Engineer: The target is a DUF6922 domain-containing protein from Eubacteriales: MDGRYKIPVWLYSLFWDVNPREVDLSRNSTLVIERVLNEGDQKALKWLFRTYTEDEIRQAVLHSRSLSLKTARCWQNYFNLKEEAMRCFGMYSTGPATSYSPEL

The starting binder is an antibody Fv, numbered sequentially along each chain: VH: EVQLVQSGAEVKKPGASVKVSCKASGYNFTHNPVHWVRQAPGQGLEWIGGILPLIGLPVYRRKFQGRVTMTADTSTSTVYMELSSLRSEDTAVYYCARRLYLIGFDVWGQGTLVTVSS VL: DVQVTQSPSSLSASVGDRVTITCRSSQSPPNRFSKYRYSWYLHKPGKAPQLLIYEVSIRASGVPDRFSGSGSGTDFTLTISSLQPEDFATYYCMQRVQKTATFGQGTKVEIK

Co-folded model of the target and the binder:
């Protein structure tokens, strides 16, 4: 149970709001996937795709409320997803000027 | 229109290497993996591996691990497959194919004949 | 490695016949998020393979409706409801799991 369910030390900076030593790759998979997709570099993304299946990553993309617009568009295209299937696009759509850009 | 165009036929001696190119056009190259499949004479289709150009991450069938290298050049929208330590049984037509996540291999290259003979 | 077995290895049929090809995977999916993706391909000598059916039962664009797919678990079937002269070819099922793919050994369909 040690080590193999833990965040690698070189990823700790992505988990500024929690104790990264207490992040469990199985129990906290949504947090890990969202954070790496939003903020990870190429090395982090390679690690993510080696650690989780495409189906696990897709589920996080579908149900996340916290993907940035850039991240959401990138993985929408990768997974060939419609906007209405992704929860995060509902989170952008409240402004009178645009339905999917929370920053103006 | 989506196309994959492969390099021309190759003749090699046993022990040499071959590098086959696959140039993509008409779609988002970086976000769609390209896979390689071969067919030896009288045999079925055999999956070799694939690469996601966005992050340069290859996956190889275990049989080819250590002999195959796949790379992507996003500036030219081209994938390469290099097979080393060639044997006569590596004589085959090699295809590249685009993978779409739910769909699979929807667009294929024209094939590249690689012949390995002494 | 996952093994995928097709049956039969070859068959002969007449124009208008109903043809059925079966495909069996050696393994079930490892968890509820890992889904086996099943597809069928047509391959004629000198041409690239052509996608016919994906996700078990969905026809690819431009594929005639005489082609249908079905199945569940580890057993999957391609059916050609009324064989046409252009349908003689070798047919392959393919299973995708995660980032890997495995083809069946192929079924050669010959017109009598």
């Amino acid at each position: 149970m040690d080590g193999r369910y833990k965040i690698p030390v070189w990823l700790y900076s992505l988990f500024w709001d929690v104790n990264p030593r207490e992040v469990d790759l199985s129990r906290n998979s949504t947090l890990v996937i969202e954070r790496v997709l939003n903020e990870g570099d190429q090395k982090a993304l390679k690690w993510l795709f080696r650690t989780y299946t495409e189906d696990e990553i897709r589920q996080a993309v579908l149900h996340s409320r916290s993907l940035s617009l850039k991240t959401a568009r990138c993985w929408q295209n990768y997974f060939n997803l419609k906007e209405e299937a992704m929860r995060c696009f509902g989170m952008y759509s409240t402004g009178p000027a645009t339905s999917y850009s929370p920053e103006l | 229109e989506v196309q994959l165009v492969q390099s021309g036929a190759e003749v090699k001696k046993p022990g040499a290497s071959v590098k086959v190119s696959c140039k993509a056009s008409g779609y988002n190259f970086t976000h769609n993996p390209v896979h390689w499949v071969r067919q030896a004479p009288g045999q079925g289709l055999e999956w070799i591996g694939g690469i996601l150009p966005l992050i340069g991450l290859p996956v190889y069938r275990r049989k080819f691990q250590g002999r195959v290298t796949m790379t992507a050049d996003t500036s030219t929208s081209t994938v390469y497959m290099e097979l080393s330590s060639l044997r006569s049984e590596d004589t085959a037509v090699y295809y590249c194919a685009r993978r779409l996540y739910l769909i699979g291999f929807d667009v294929w290259g024209q094939g590249t004949l690689v012949t390995v003979s002494s | 490695d996952v093994q995928v077995t097709q049956s039969p290895s070859s068959l002969s049929a007449s124009v208008g016949d109903r043809v059925t090809i079966t495909c069996r995977s050696s393994q079930s999916p490892p968890n509820r998020f890992s889904k086996y993706r099943y597809s069928w391909y047509l391959h004629k000598p000198g041409k690239a393979p052509q996608l016919l059916i994906y996700e078990v039962s969905i026809r690819a664009s431009g594929v005639p409706d005489r082609f249908s797919g079905s199945g569940s678990g580890t057993d999957f079937t391609l059916t050609i409801s009324s064989l046409q002269p252009e349908d003689f070819a070798t047919y392959y099922c393919m299973q995708r799991v995660q980032k890997t793919a495995t083809f069946g050994q192929g079924t050669k369909v010959e017109i009598k």

How does it sit?

Analyst: Every structure and binding outcome here is computed, not measured. Heavy-chain Leu52, Leu54 and Ile55 in CDR-H2 cover a largely hydrophobic helical surface that includes target Leu45, Phe49, Trp75 and Tyr78. Heavy-chain Arg99 and Tyr101 in CDR-H3 reach the target's acidic Glu54 and Asp55, and CDR-L1 and CDR-L3 gather around the same stretch.

Engineer: Light-chain Gln98 in CDR-L3 rests against target Thr53. Does Q98D compromise recognition?

Analyst: No, predicted recognition improves greatly, making this the current lead. The aspartate keeps the Thr53 contact and hydrogen-bonds to the backbone of target Glu54. Backbone amides at the start of a helix suit a carboxylate, which may outweigh the nearby like charge.

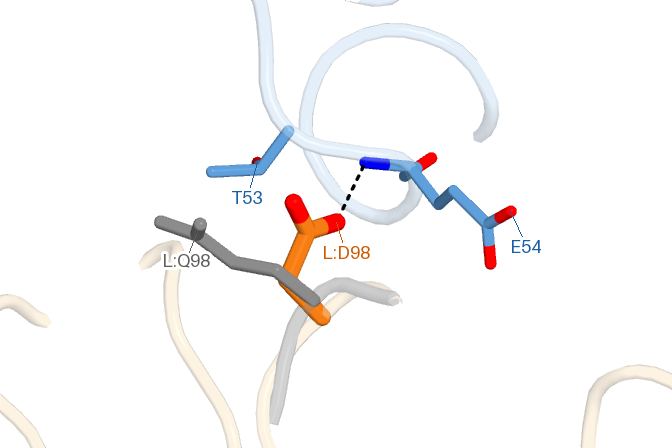
Light-chain Q98D beside target Thr53 and Glu54, with the old side chain gray, the new one orange and target residues blue. The close-ups each come from a single predicted structure, whose polar contacts are dashed; some don't hold up in repeat predictions, and the text doesn't count them.

Engineer: Heavy-chain Ile55 touches target Gln42, Leu45, Lys46 and Phe49. Is binding gained or reduced with I55M?

Analyst: Neither; predicted binding is about unchanged, so isoleucine stays. Methionine meets the same residues, suggesting that another sizeable hydrophobic side chain can serve.

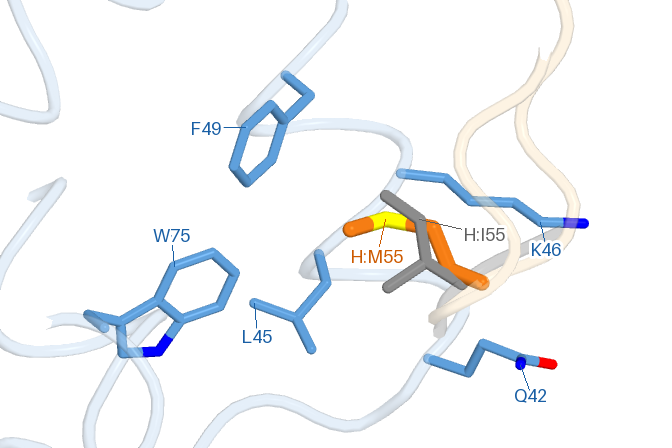
Heavy-chain I55M with target Gln42, Leu45, Lys46 and Phe49.

Engineer: Heavy-chain Tyr101 lies against target Glu54, Arg58 and Phe79 and hydrogen-bonds to Asp55. Is Y101K predicted to be the better binder?

Analyst: No, predicted worse. Lysine touches target Tyr78 and Phe79 and bonds to the Tyr78 backbone, but leaves Glu54, Asp55 and Arg58. A flexible chain apparently cannot replace the broad ring and its hydroxyl.

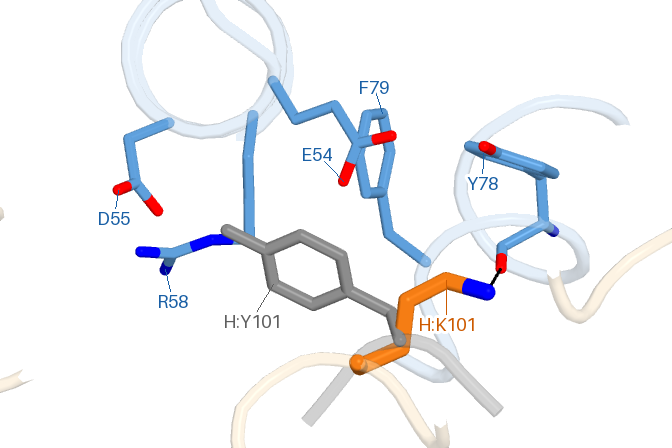
Heavy-chain Y101K with target Glu54, Asp55, Arg58, Tyr78 and Phe79.

Engineer: Light-chain Lys99 contacts target Phe49 and Glu54, bonding to the Phe49 backbone. What is the net effect of K99E?

Analyst: A net loss in predicted binding. Glutamate gives up Phe49 and puts negative charge beside target Glu54, which probably repels it.

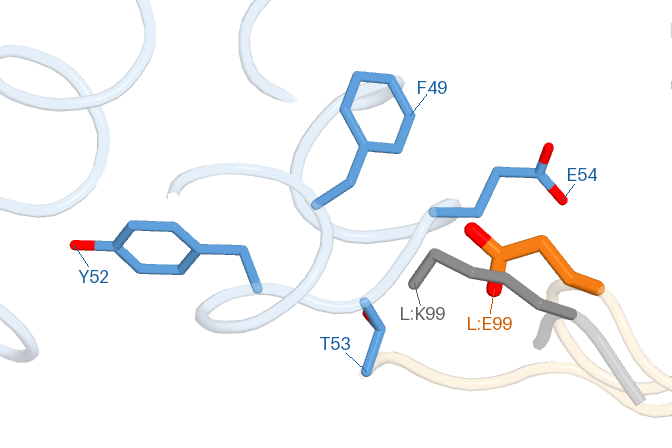
Light-chain K99E with target Phe49 and Glu54.

Engineer: Heavy-chain Arg99 forms a salt bridge with target Glu54 and a hydrogen bond to Tyr78. True or false: R99Q and the current lead bind about equally?

Analyst: False; the variant is predicted to bind far worse. The antibody adopts a different pose, with glutamine bonding to target Asn77. The salt bridge likely helps anchor the original orientation.

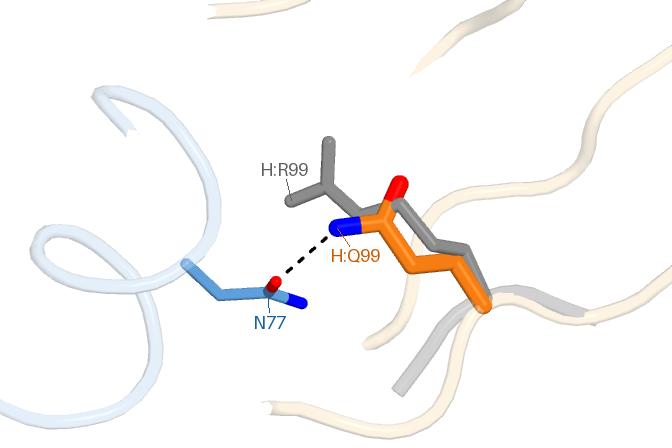
Heavy-chain R99Q near target Asn77, with the old binder laid onto the new pose.

Engineer: Light-chain Arg37 in CDR-L1 makes a salt bridge with target Asp55. What happens with R37S?

Analyst: Modelled binding stays about level, and the current lead stands. Serine makes no stable contact, but light-chain Arg96 now pairs with target Asp55, which may compensate.

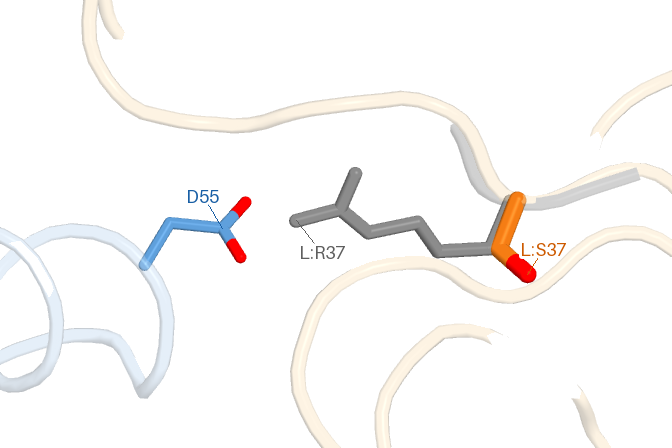
Light-chain R37S with target Asp55.

Engineer: Heavy-chain Ile55 covers the patch around target Leu45, while heavy-chain Arg99 holds target Glu54 and Tyr78. Does I55N+R99L compromise recognition?

Analyst: Yes, predicted recognition suffers severely, and no reliable pose emerges. Removing both hydrophobic packing and a salt bridge is a plausible cause, though this trial cannot apportion the loss.

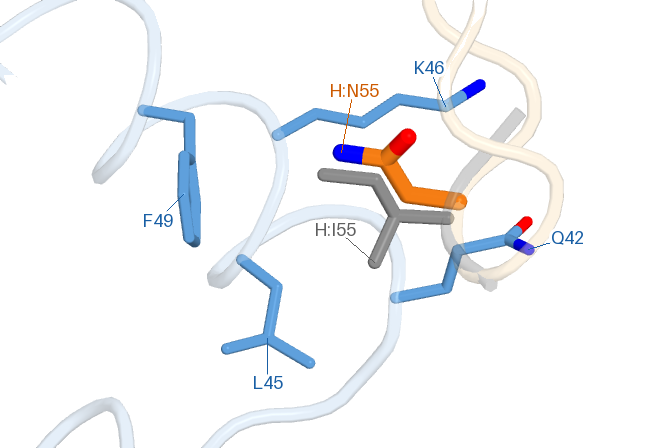
Heavy-chain I55N, laid onto the earlier design's pose, with target Gln42, Leu45, Lys46 and Phe49.

Engineer: Heavy-chain Tyr101 and light-chain Arg37 both engage target Asp55. Is binding gained or reduced with heavy-chain Y101N + light-chain R37N?

Analyst: Sharply reduced, in the prediction. Heavy-chain Asn101 meets target Phe79 and the Tyr78 backbone, while light-chain Asn37 only grazes target Asp55. Since serine is tolerated at the light-chain position, the missing tyrosine is the likelier cause, but neither substitution is isolated.

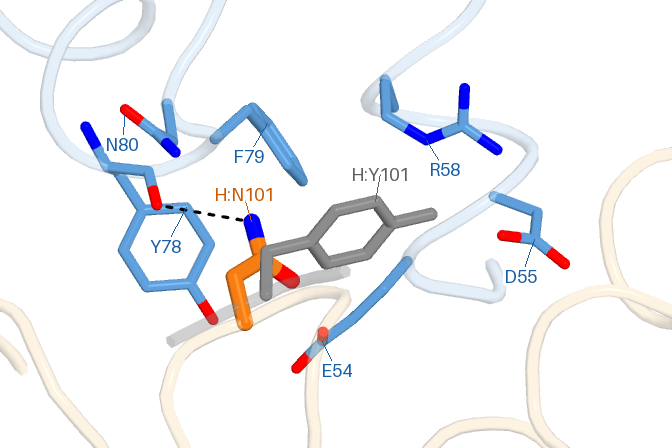
Heavy-chain Y101N with target Glu54, Asp55, Tyr78 and Phe79.

Engineer: Light-chain Asp98 touches target Thr53 and bonds to the Glu54 backbone. Is D98H predicted to bind better?

Analyst: No, predicted far worse. Histidine keeps the Thr53 contact but lacks the backbone bond, suggesting that packing alone is insufficient here.

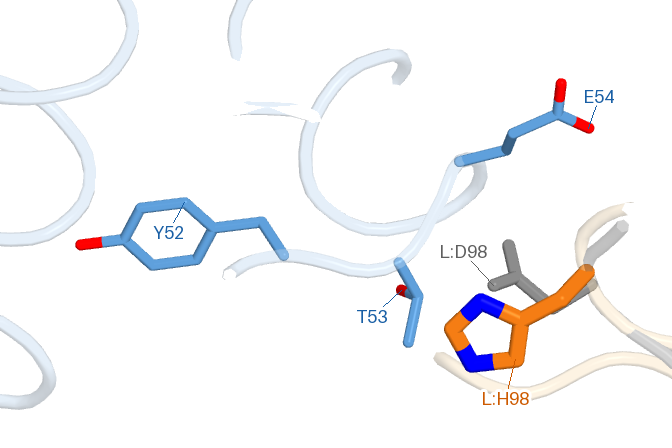
Light-chain D98H with target Tyr52, Thr53 and Glu54.

Engineer: That aspartate also sits near the negative charge of target Glu54. What is the net effect of light-chain D98R?

Analyst: A large net loss in predicted binding, with no dependable pose to inspect. A short hydrogen-bond acceptor seems to matter more here than opposite charge.

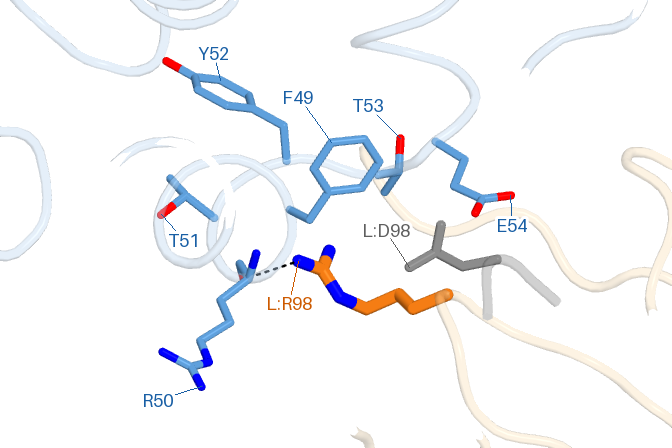
Light-chain D98R with target Phe49 through Glu54.

Engineer: Heavy-chain Tyr101 spans target Glu54, Asp55, Arg58 and Phe79. True or false: Y101P binds about as well as the current lead?

Analyst: False; it is predicted to bind worse. Proline merely brushes target Tyr78 and Phe79, and heavy-chain Arg99 loses its bond to target Tyr78. Proline probably lacks the necessary reach.

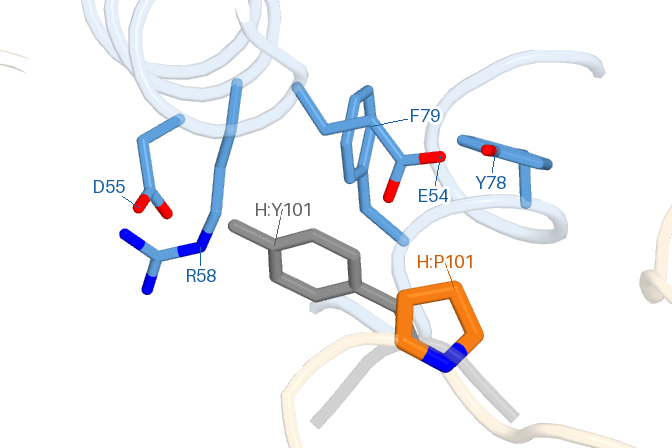
Heavy-chain Y101P with target Glu54, Asp55, Arg58, Tyr78 and Phe79.

Engineer: Light-chain Lys99 lies against target Phe49 and Glu54. What happens to binding with K99R?

Analyst: It is expected to improve, and this becomes the current lead, retaining light-chain Asp98. Arginine keeps the contact with target Glu54 but loses Phe49. Elsewhere, heavy-chain Leu100 gains target Asn80 and heavy-chain Leu57 leaves target Arg50. Positive charge plausibly suits this acidic neighbourhood, but the contacts do not clearly explain arginine's advantage over lysine.

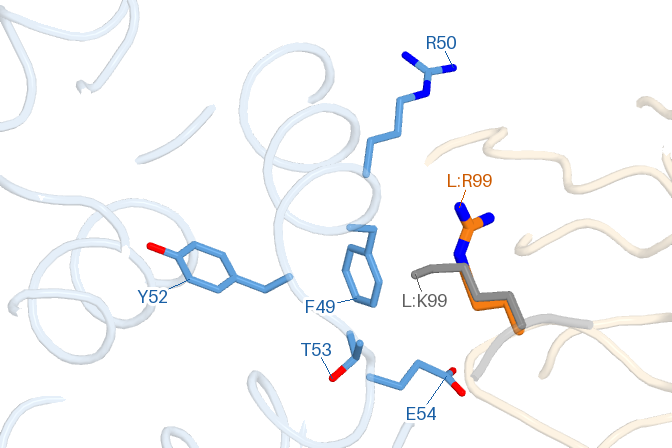
Light-chain K99R with target Phe49, Arg50 and Glu54.

Engineer: Heavy-chain His31 in CDR-H1 now touches target Cys74 and Asn77. Does H31Y compromise recognition?

Analyst: No, predicted recognition is essentially unaffected, and the current lead keeps histidine. Tyrosine touches the same residues, so either ring seems adequate.

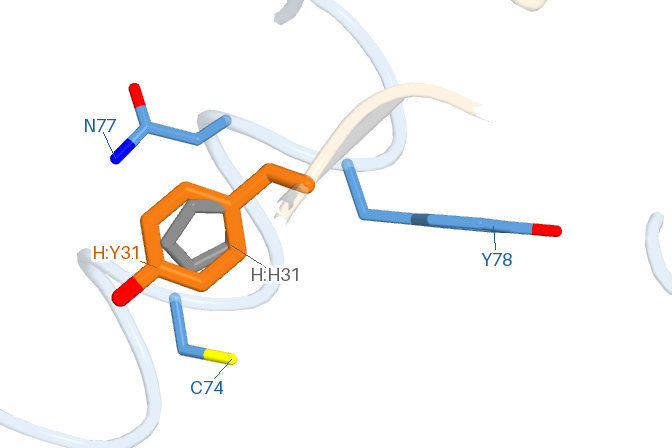
Heavy-chain H31Y with target Cys74, Asn77 and Tyr78.

Engineer: Alongside its earlier contacts, heavy-chain Tyr101 now bonds through its backbone to target Asn80. Is binding gained or reduced with Y101L?

Analyst: Predicted binding is greatly reduced. Leucine retains only target Phe79, and heavy-chain Pro33 and Arg99 both lose contact with target Tyr78. Hydrophobicity alone appears a poor substitute for tyrosine's shape and hydrogen bonding.

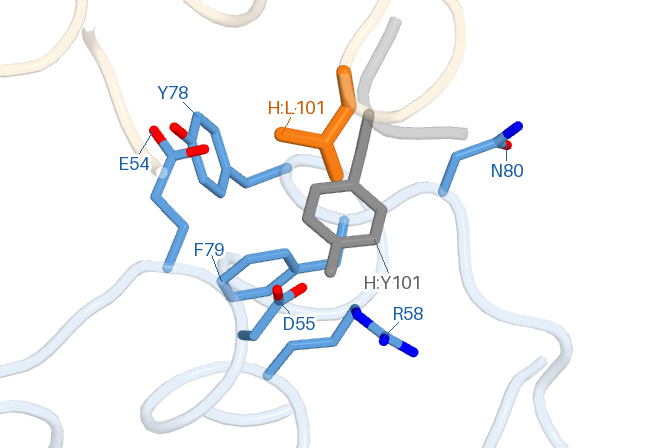
Heavy-chain Y101L with target Asp55, Tyr78, Phe79 and Asn80.

Engineer: Heavy-chain Ile55 contacts target Gln42, Leu45, Lys46 and Phe49, now with a backbone bond to Gln42. Is I55T predicted to be the better binder?

Analyst: No, predicted worse. Threonine keeps the backbone bond but packs against only target Leu45. Being smaller and more polar than isoleucine or methionine, it probably covers this patch less well.

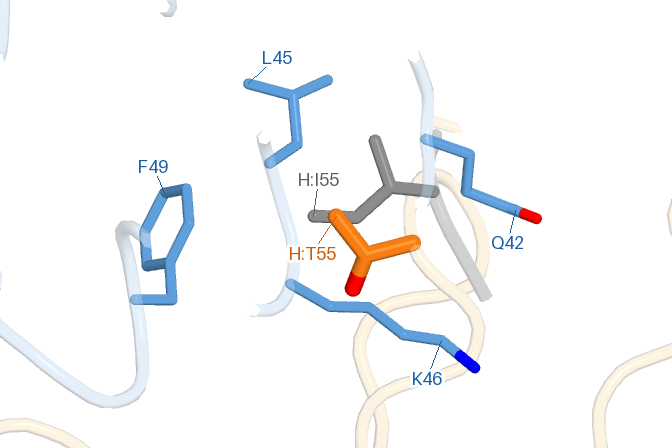
Heavy-chain I55T with target Gln42, Leu45, Lys46 and Phe49.

Engineer: Heavy-chain His31 meets target Cys74 and Asn77, and heavy-chain Leu52 rests on target Tyr78. What is the net effect of H31Y+L52I?

Analyst: A net gain in predicted binding, so both substitutions enter the current lead. Tyrosine keeps histidine's contacts, while isoleucine reaches target Phe49 as well as Tyr78. Heavy-chain Ile55 loses target Lys46, and heavy-chain Arg99 loses its bond to target Tyr78. Because H31Y alone is neutral, the added packing from L52I is the likely source, although it may depend on the pairing.

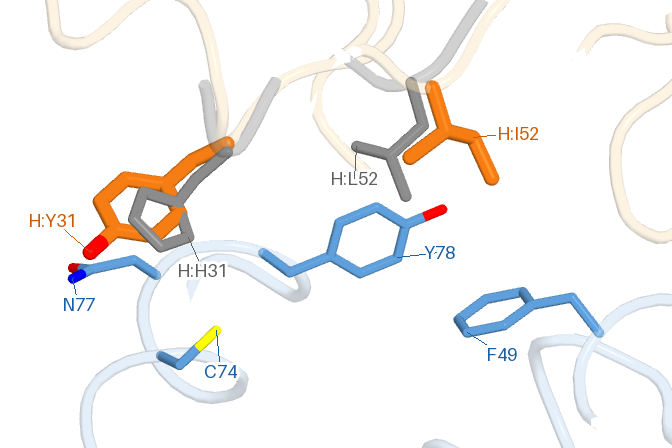
Heavy-chain H31Y+L52I with target Phe49, Cys74, Asn77 and Tyr78.

Engineer: Which design ranks best overall?

Analyst: The one carrying light-chain Q98D+K99R and heavy-chain H31Y+L52I. It has a confidently modelled interface and is predicted to bind far better than the start: VH: EVQLVQSGAEVKKPGASVKVSCKASGYNFTYNPVHWVRQAPGQGLEWIGGIIPLIGLPVYRRKFQGRVTMTADTSTSTVYMELSSLRSEDTAVYYCARRLYLIGFDVWGQGTLVTVSS VL: DVQVTQSPSSLSASVGDRVTITCRSSQSPPNRFSKYRYSWYLHKPGKAPQLLIYEVSIRASGVPDRFSGSGSGTDFTLTISSLQPEDFATYYCMQRVDRTATFGQGTKVEIK

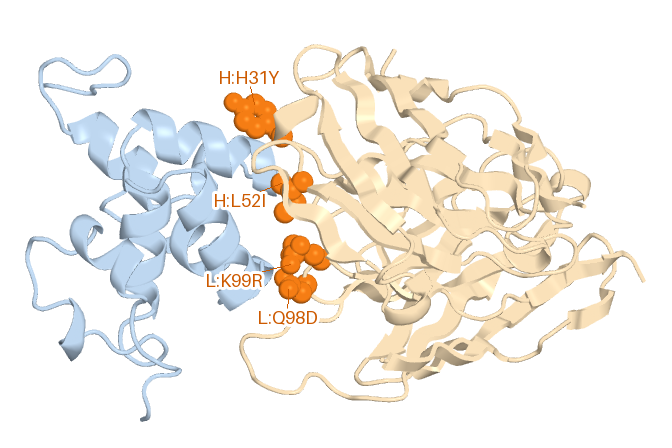
The whole final complex, with the target pale blue, the binder pale orange and side chains that differ from the start as orange spheres.

Engineer: What does this target want from a binder?

Analyst: Around target Glu54 and Asp55, the predictions favor specific polar partners: heavy-chain Arg99 for a salt bridge, heavy-chain Tyr101 for broad packing and a hydrogen bond, and light-chain Asp98 for the backbone at the helix start. Light-chain position 99 does best with a positive side chain, preferably arginine.

Over target Leu45, Phe49 and Tyr78, they favor hydrophobic cover, with isoleucine at heavy-chain position 52 and isoleucine or methionine at 55. There is more latitude at heavy-chain position 31, which accepts histidine or tyrosine, and light-chain position 37, which accepts arginine or serine.

They argue against replacing heavy-chain Arg99 or Tyr101, putting a small polar residue at heavy-chain position 55, or placing an acid at light-chain position 99. They also warn against choosing by charge alone, since light-chain position 98 prefers aspartate to histidine or arginine even beside an acidic target residue.